# Editing a nanobody against thioredoxin

The target was thioredoxin from Eubacteriales: MAERIHAGDFDSKVLADGTFALVDFYSDSCVPCKRMSPVLAELEESYAGKLYVGKVNIAYEPELVEKYEVSSAPTLVFFKDGKEIQRLTGVQKKADLEKFISENV

The starting nanobody, numbered sequentially along its chain: QVQLQESGGGLVQAGGSLRLSCAASGRTSNILFMGWFRQAPGKEREFVAAVIWPVDSTYNADSVKGRFTISRDNAKNTVSLQMNSLKPEDTAVYYCAALADLSTADGFRLYWGQGTQVTVSS

Modelled complex:
């Protein structure tokens, strides 16, 4: 299950050199966001040791919402070696995410 | 659809205090958080403090911890920032910000006030 990330530990968990991360920005009121939970769990299992998977509740993280200019949920952001390399809004299929992941692992 | 109006900025000597206020109007029923950011000349905007609306809890940035206190008006969509022990490095434009879930179909939006200048002289 994707780990919940807070502003205080985001840099160390997501932005460290040598890290490839997928971060799901969600809210508790976002019904479509619930569809991403099983997809993220499958990716975390399939890419253990290669991909860090985490999630950010936008209602509780004003610093991260502002920093990453998140304006909708779900918003999925890939980070590699400390920088954003891809951003996808709305519900995403596992297969579409895996295409991008395979190009970066 | 949400308008934010800041007040209370100004010029103050180091060690002094100011109280900022921000009132939200328009479609305010679904605010998720409301708080303050600041931007000094030549620097990136930084978080200062916020009230997390669903749980009515507060967060402060480390740089202002123990000096600034954010509070929510019981009857209004208003937040206030009490700034004590002010330092020259607190000089910035202070922006009120609110995250509102205006519709579940449309997601959410971060709204900004016009900003209020705080200047702390040494």
């Amino acid at each position: 299950m994707a780990e919940r990330i807070h502003a205080g530990d985001f840099d160390s968990k997501v932005l460290a050199d040598g890290t490839f991360a997928l971060v799901d920005f969600y809210s508790d009121s976002c019904v479509p966001c619930k569809r991403m939970s099983p997809v993220l769990a499958e990716l975390e299992e399939s890419y253990a040791g290669k991909l860090y998977v985490g999630k950010v509740n936008i209602a509780y993280e004003p610093e991260l919402v502002e920093k990453y200019e998140v304006s909708s949920a779900p918003t999925l952001v890939f980070f590699k070696d400390g920088k954003e390399i891809q951003r996808l809004t709305g519900v995403q299929k596992k297969a579409d995410l895996e295409k991008f992941i395979s190009e970066n692992v | 659809q949400v308008q934010l109006q800041e007040s209370g900025g100004g010029l103050v000597q180091a060690g002094g205090s100011l109280r900022l206020s921000c009132a939200a109007s328009g479609r305010t029923s679904n605010i998720l958080f409301m708080g303050w950011f600041r931007q000094a000349p030549g620097k990136e905007r930084e978080f200062v403090a916020a009230v997390i609306w669903p749980v009515d809890s507060t967060y402060n940035a480390d740089s202002v911890k123990g000096r600034f206190t954010i509070s929510r008006d019981n009857a209004k969509n208003t937040v206030s920032l009490q700034m004590n022990s002010l330092k020259p490095e607190d000089t910035a434009v202070y922006y009120c910000a609110a995250l509102a879930d205006l519709s579940t179909a449309d997601g959410f939006r971060l709204y900004w006030g016009q900003g209020t200048q705080v200047t702390v002289s040494s």

All structures and outcomes below are computed predictions, and none was measured in an experiment.

## Trial 1: F33I + Y59R + T104S

Binder F33, in CDR1, lay against target A59, P62 and V65, while binder Y59 in CDR2 and T104 in CDR3 made no lasting contact. With the three edits together, predicted binding suffered, and the starting design remained the template, the best design so far.

I33 kept target A59 and P62 but lost V65. R59 formed salt bridges with target E61 and E63 and a hydrogen bond to the Y60 backbone, while S104 stayed unengaged. Exposed charge pairs compete with water and may have repaid too little for the lost nonpolar contact, although no edit was isolated.

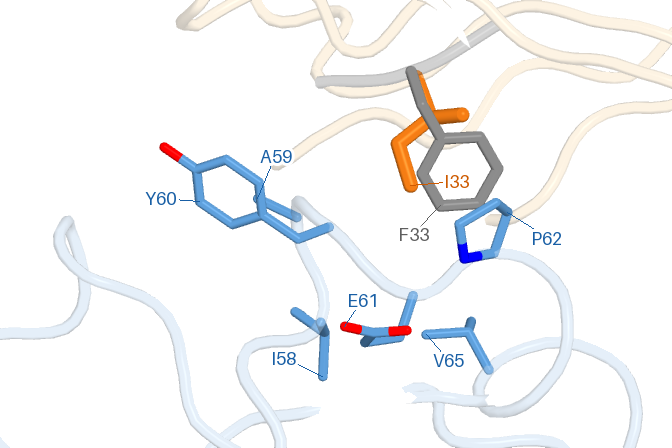
F33I is shown with target I58 to P62 and V65, with the old side chain in gray, the new one in orange and target residues in blue. In every panel, a dashed line is a polar contact in that particular model; the text goes by what most predictions agree on, which may be fewer bonds.

## Trial 2: F33I + V55N + F108S

Besides F33, this trial changed binder V55 in CDR2, which touched target Y60, and F108 in CDR3, which rested on target I58 and the loop from V70 to A73. Benchmarked against the template, the variant ranked far lower for predicted binding and was dropped.

No reliable pose emerged. Each edit reduced nonpolar surface at a contact site, which could explain the decline without showing which mattered most.

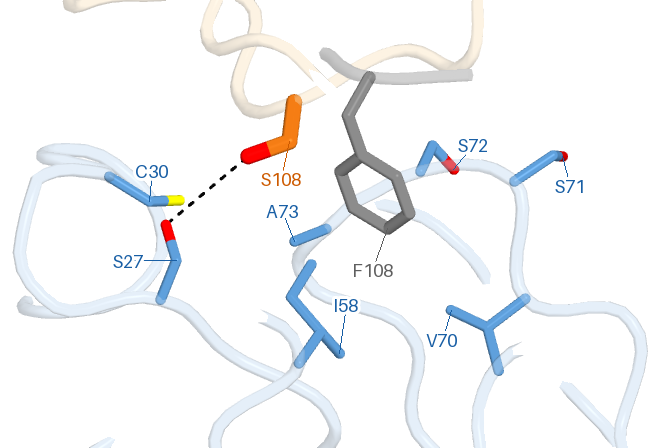
F108S is shown with target S27, C30, I58 and V70 to A73.

## Trial 3: L99V

Binder L99, in CDR3, leaned on target I58. L99V seemed to diminish predicted affinity sharply, so leucine stayed.

The variant could not be placed on the target with confidence. Valine is nonpolar like leucine but shorter and branched nearer the backbone, so it probably lacked the reach to meet I58.

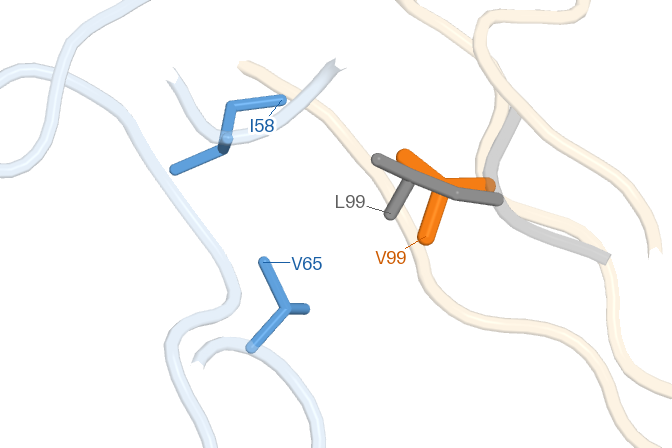
L99V is shown with target I58 and V65.

## Trial 4: F33I + P54L

Binder F33 covered target A59, P62 and V65, and P54 in CDR2 only grazed target Y60. For F33I + P54L, predicted binding suffered badly, and the template stood.

The model found no dependable arrangement of the complex. Every variant with I33 had now fallen behind, suggesting that the aromatic ring mattered, though other edits had always come with it.

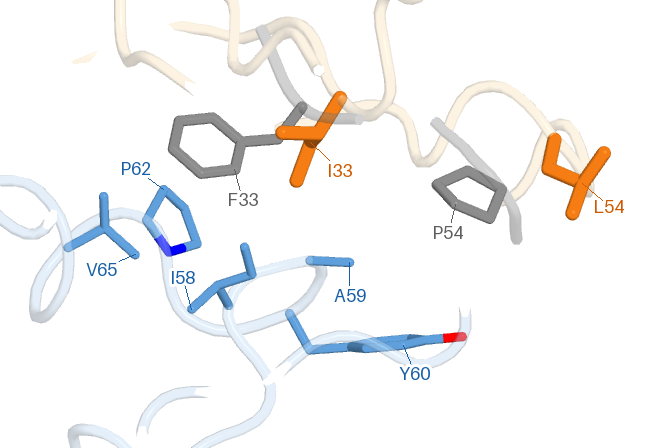
F33I and P54L are shown with target I58, A59, Y60, P62 and V65.

## Trial 5: F108M + L110I

In the binder's CDR3, F108 spanned target I58 and V70 to A73, and L110 lay along target E66. Set beside the template, the pair ranked much lower for computed binding and was discarded.

M108 touched target S27, I58 and A73 but lost V70, S71 and S72. I110 left E66 and merely brushed V65, and binder F37 lost target P62. A flexible methionine may have covered the loop less well than a flat ring, but the change at 110 could also have contributed.

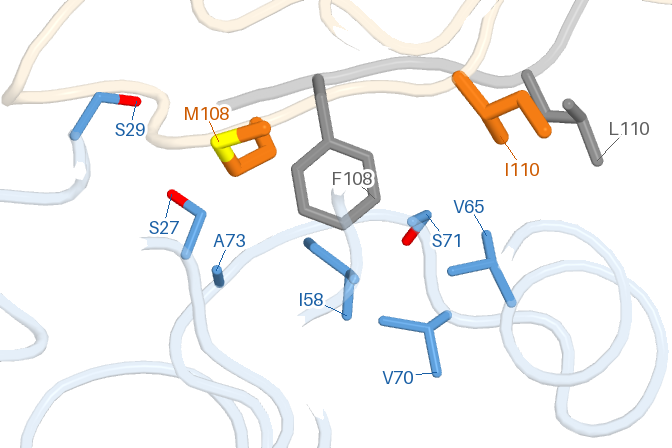
F108M and L110I are shown with target S27, S29, I58, V65, V70, S71 and A73.

## Trial 6: F108K

This edit changed only binder F108, the ring between target I58 and the V70 to A73 loop. F108K appeared to weaken predicted affinity greatly and was not kept.

No trustworthy pose was obtained. The residues that the ring had touched were all uncharged, so lysine would probably have given up water without finding a counter-charge, while also forfeiting the ring's broad surface.

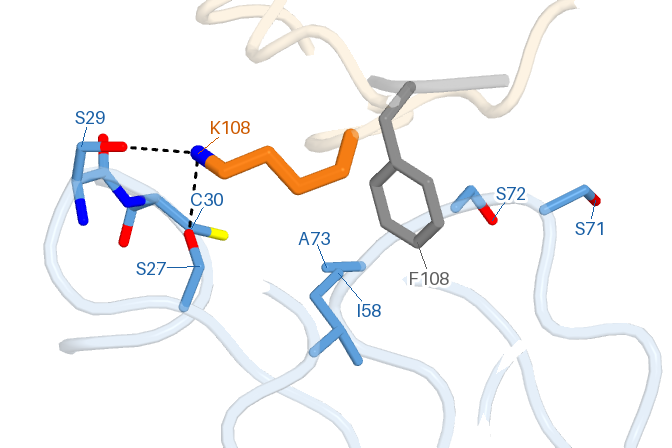
F108K is shown with target S27, S29, C30, I58 and S71 to A73.

## Trial 7: F108W

Binder F108, against target I58 and V70 to A73, was next exchanged for tryptophan. On this edit, predicted binding was essentially unaffected, and the template kept phenylalanine.

W108 preserved the old contacts, reached target Y26 and S27, and made a backbone-to-backbone hydrogen bond with target S71. Binder F37, however, lost target P62. The site evidently had room for a larger aromatic group, but the added contacts brought no clear net gain.

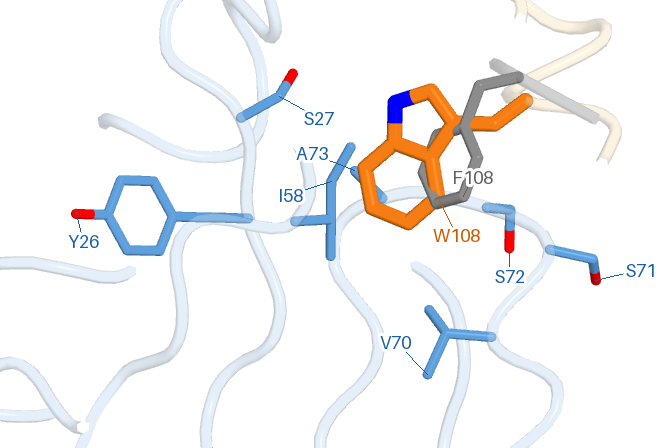
F108W is shown with target Y26, S27, I58 and V70 to A73.

## Trial 8: I52W

Binder I52, in CDR2, sat against target Y60. Compared with the template, I52W ranked far lower for predicted binding, and isoleucine was retained.

The binding geometry became uncertain. Tryptophan can stack well on tyrosine, but only where there is space, and its bulk may have crowded the approach of CDR2.

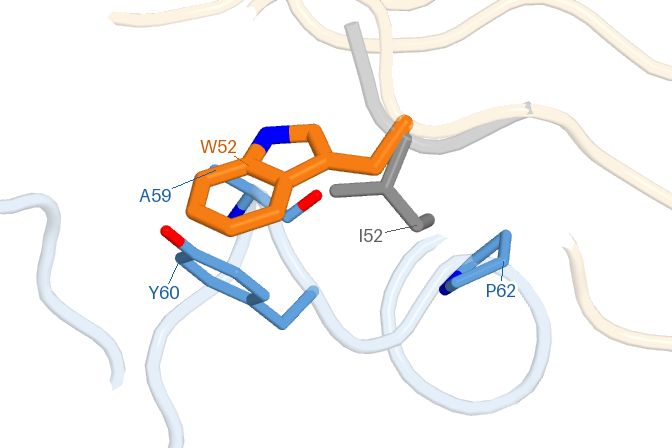
I52W, laid onto the earlier design's pose, is shown with target A59, Y60 and P62.

## Trial 9: F33W + D106N + F108Y

Binder F33 touched target A59, P62 and V65, D106 in CDR3 had no stable partner, and F108 met target I58 and V70 to A73. Together the edits seemed to enhance predicted affinity, and the variant became the template.

W33 held the old contacts and added a hydrogen bond to the target I58 backbone. N106 settled on target P32 and paired its backbone with that of A73. Y108 hydrogen-bonded to target S27 and S29, formed a backbone bond with S71, and lay against S27, I58, S72 and A73. The contact with target V70 was lost, as was that of binder F37 with target P62.

Both new rings added a polar group while preserving an aromatic face, which plausibly suited a surface mixing nonpolar side chains with serines and exposed backbone. The credit belonged to the three edits jointly.

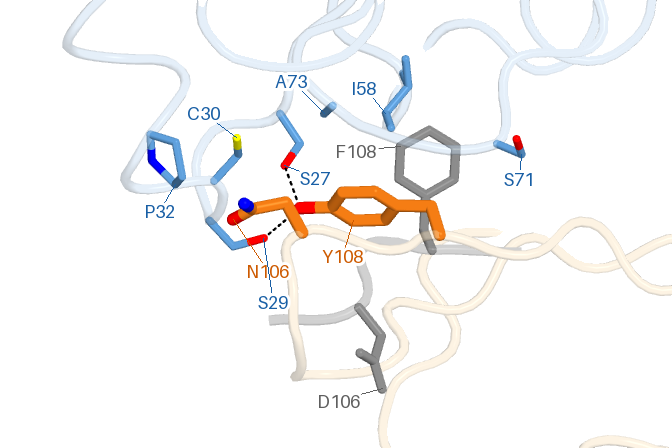
F108Y and D106N are shown with target S27, S29, C30, P32, I58, S71 and A73.

## Trial 10: W33E + N106L

Binder W33 bonded to the target I58 backbone and covered A59, P62 and V65, while N106 engaged target P32 and A73. With W33E + N106L, modelled binding suffered severely, and both edits were rejected.

The complex had no well-defined pose. Glutamate removed the ring and put a negative charge near target E61 and E63, a likely source of repulsion. The effect of leucine could not be separated from this.

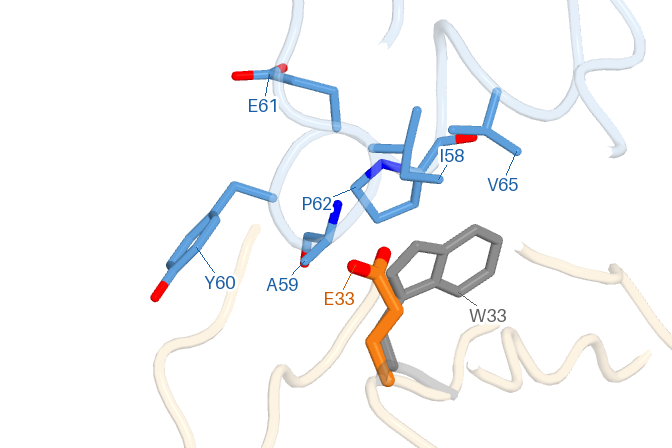
W33E, laid onto the earlier design's pose, is shown with target I58 to P62 and V65.

## Trial 11: A50F + I52W

In the template's CDR2, A50 touched target P62, and I52 touched both Y60 and P62. Measured against the template by prediction, the variant ranked far lower for binding and was set aside.

Again no pose was convincing. Two large rings probably overfilled the space around P62. Because I52W alone had already fared poorly, the trial said little about A50F itself.

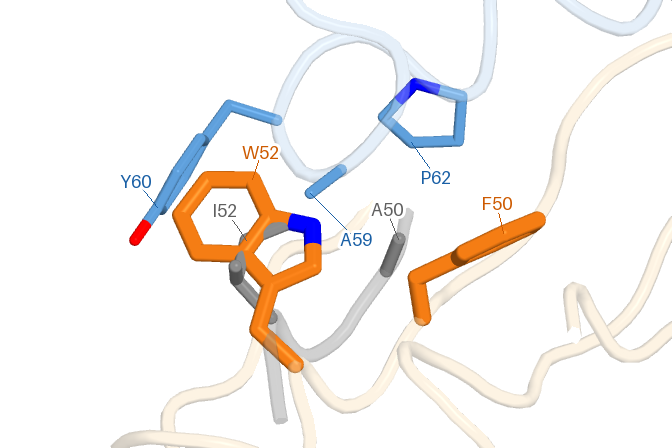
I52W and A50F are shown with target A59, Y60 and P62.

## Trial 12: L99F

Binder L99 still made its contact with target I58. L99F appeared to strengthen predicted affinity and was carried into the template.

F99 kept I58 and extended to target V65. Elsewhere, binder Y108 gained contact with target S71 but lost its hydrogen bond to S29, and binder Y59 lost a contact with target P62. Bridging two nonpolar side chains with one ring apparently outweighed those losses.

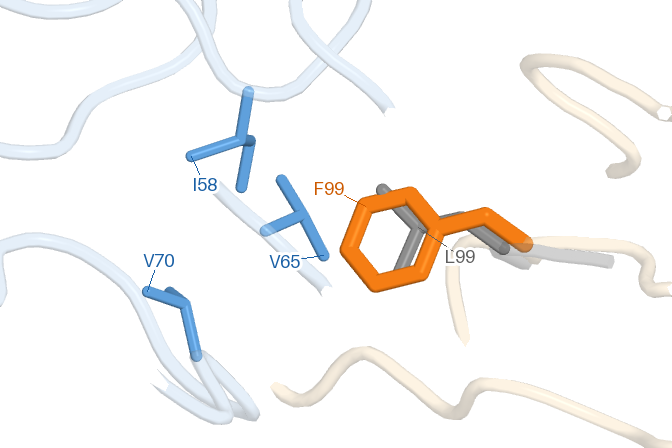
L99F is shown with target I58, V65 and V70.

## Trial 13: Y108D

Binder Y108 hydrogen-bonded to target S27 and the S71 backbone, and lay against I58 and S71 to A73. As for Y108D, predicted binding suffered heavily, so tyrosine stayed.

D108 still bonded to S27 and touched I58, but it lost the S71 to A73 loop. Binder N106 also came away from target P32 and A73, and binder L110 from target E66. The hydrogen bond to S27 was not enough, and the ring had probably helped seat much of CDR3.

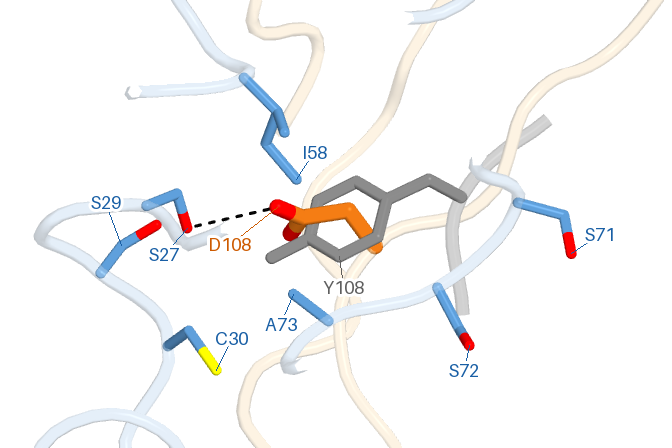
Y108D is shown with target S27, S29, C30, I58 and S71 to A73.

## Trial 14: D101E

Binder D101, in CDR3, had hydrogen-bonded to target S29 in the starting design but only skimmed it in the template. Benchmarked against that template, D101E ranked about equally for predicted binding and was not adopted.

E101 likewise made only glancing contact with S29. Lengthening the side chain while keeping its charge seemed to matter little at this edge of the interface.

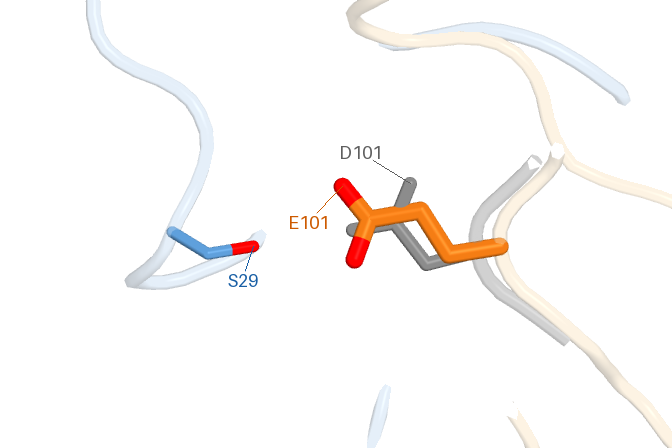
D101E is shown with target S29.

## Trial 15: F99V

Binder F99 bridged target I58 and V65. F99V seemed to reduce predicted affinity greatly, and the template was unchanged.

V99 lost I58 and scarcely reached V65. This agreed with L99V and supported the inference that valine was too short for the site.

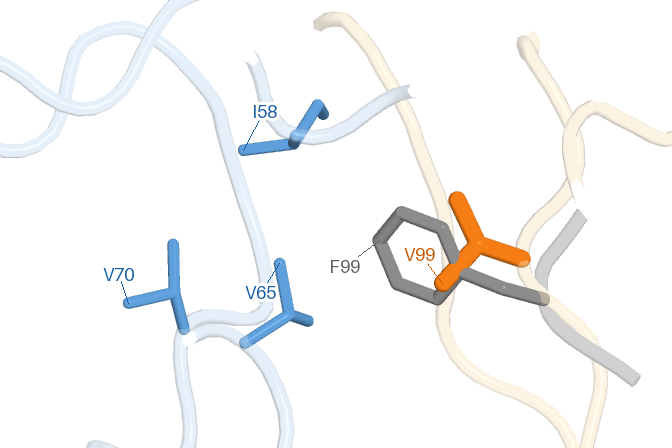
F99V is shown with target I58, V65 and V70.

## Trial 16: P54I + G107R

Binder P54 in CDR2 had no persistent contact in the template, and G107 in CDR3 lightly touched target S71 and S72. With this pair, predicted binding improved, and the variant became the template.

I54 joined binder I52 and V55 against target Y60, whereas R107 touched the serines only lightly, as glycine had. The added nonpolar contact offered the more visible explanation, but arginine could have helped through its charge or by restricting the loop, and neither edit was tried alone. The earlier decline with the similar P54L had been confounded by F33I.

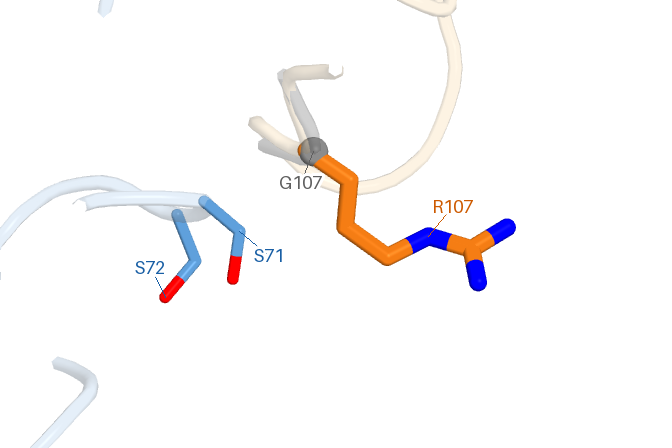
G107R is shown with target S71 and S72.

## Trial 17: F99W

Binder F99, lying across target I58 and V65, was replaced by tryptophan. Relative to the template, F99W ranked much lower for predicted binding and was not retained.

W99 kept V65 and reached target V70 but lost I58, and binder L32 lost target A59. The larger ring apparently could not sit as phenylalanine had. Across this position, the variants that fared well were those that held I58.

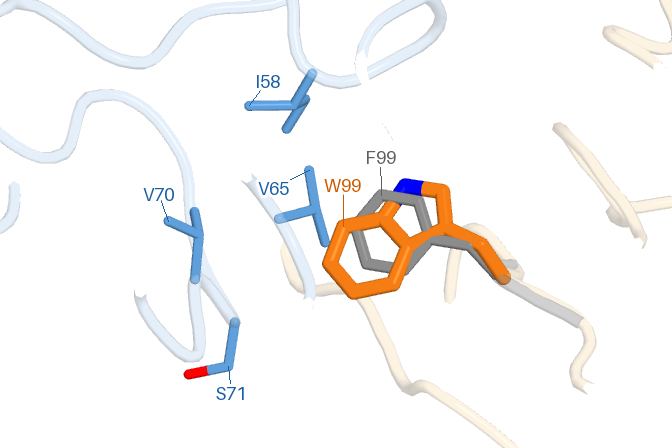
F99W is shown with target I58, V65, V70 and S71.

## The resulting design

The best design came from trial 16 and carried F33W + P54I + L99F + D106N + G107R + F108Y. Its predicted binding was far better than that of the start, and its interface was modelled with confidence.

Its sequence was: QVQLQESGGGLVQAGGSLRLSCAASGRTSNILWMGWFRQAPGKEREFVAAVIWIVDSTYNADSVKGRFTISRDNAKNTVSLQMNSLKPEDTAVYYCAAFADLSTANRYRLYWGQGTQVTVSS

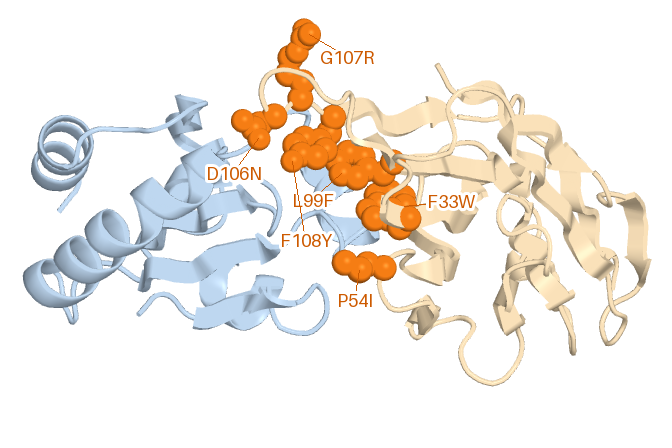
The final complex is shown with the target in pale blue, the binder in pale orange and the side chains that differ from the start as orange spheres.

## What the target asked of a binder

The predictions favored aromatic side chains at binder positions 33, 99 and 108, gathered around target I58. At 108, a ring was needed to cover the S71 to A73 loop: phenylalanine and tryptophan were comparable, and tyrosine, bonded to target S27, featured in the best design. At 99, phenylalanine fitted best across target I58 and V65. At 33, the favored design used tryptophan to cover target A59, P62 and V65 and bond to the I58 backbone.

Around this core, it placed aliphatic binder residues at 50, 52, 54 and 55 against target Y60 and P62, and N106 beside target C30, P32 and A73. Binder F37, R45, L110 and W112 met target E66, with R45 forming a salt bridge, and binder F47 touched target P62 and E63. Of these supporting residues, the framework ones were never varied.

The predictions argued against charge at binder position 108, valine or tryptophan at 99, and tryptophan at 52. Less directly, they disfavored removing the ring at 33 or 108 for any other nonaromatic residue tried. Overall, they favored rings sized to their sites, with hydrogen bonds added to close nonpolar contact.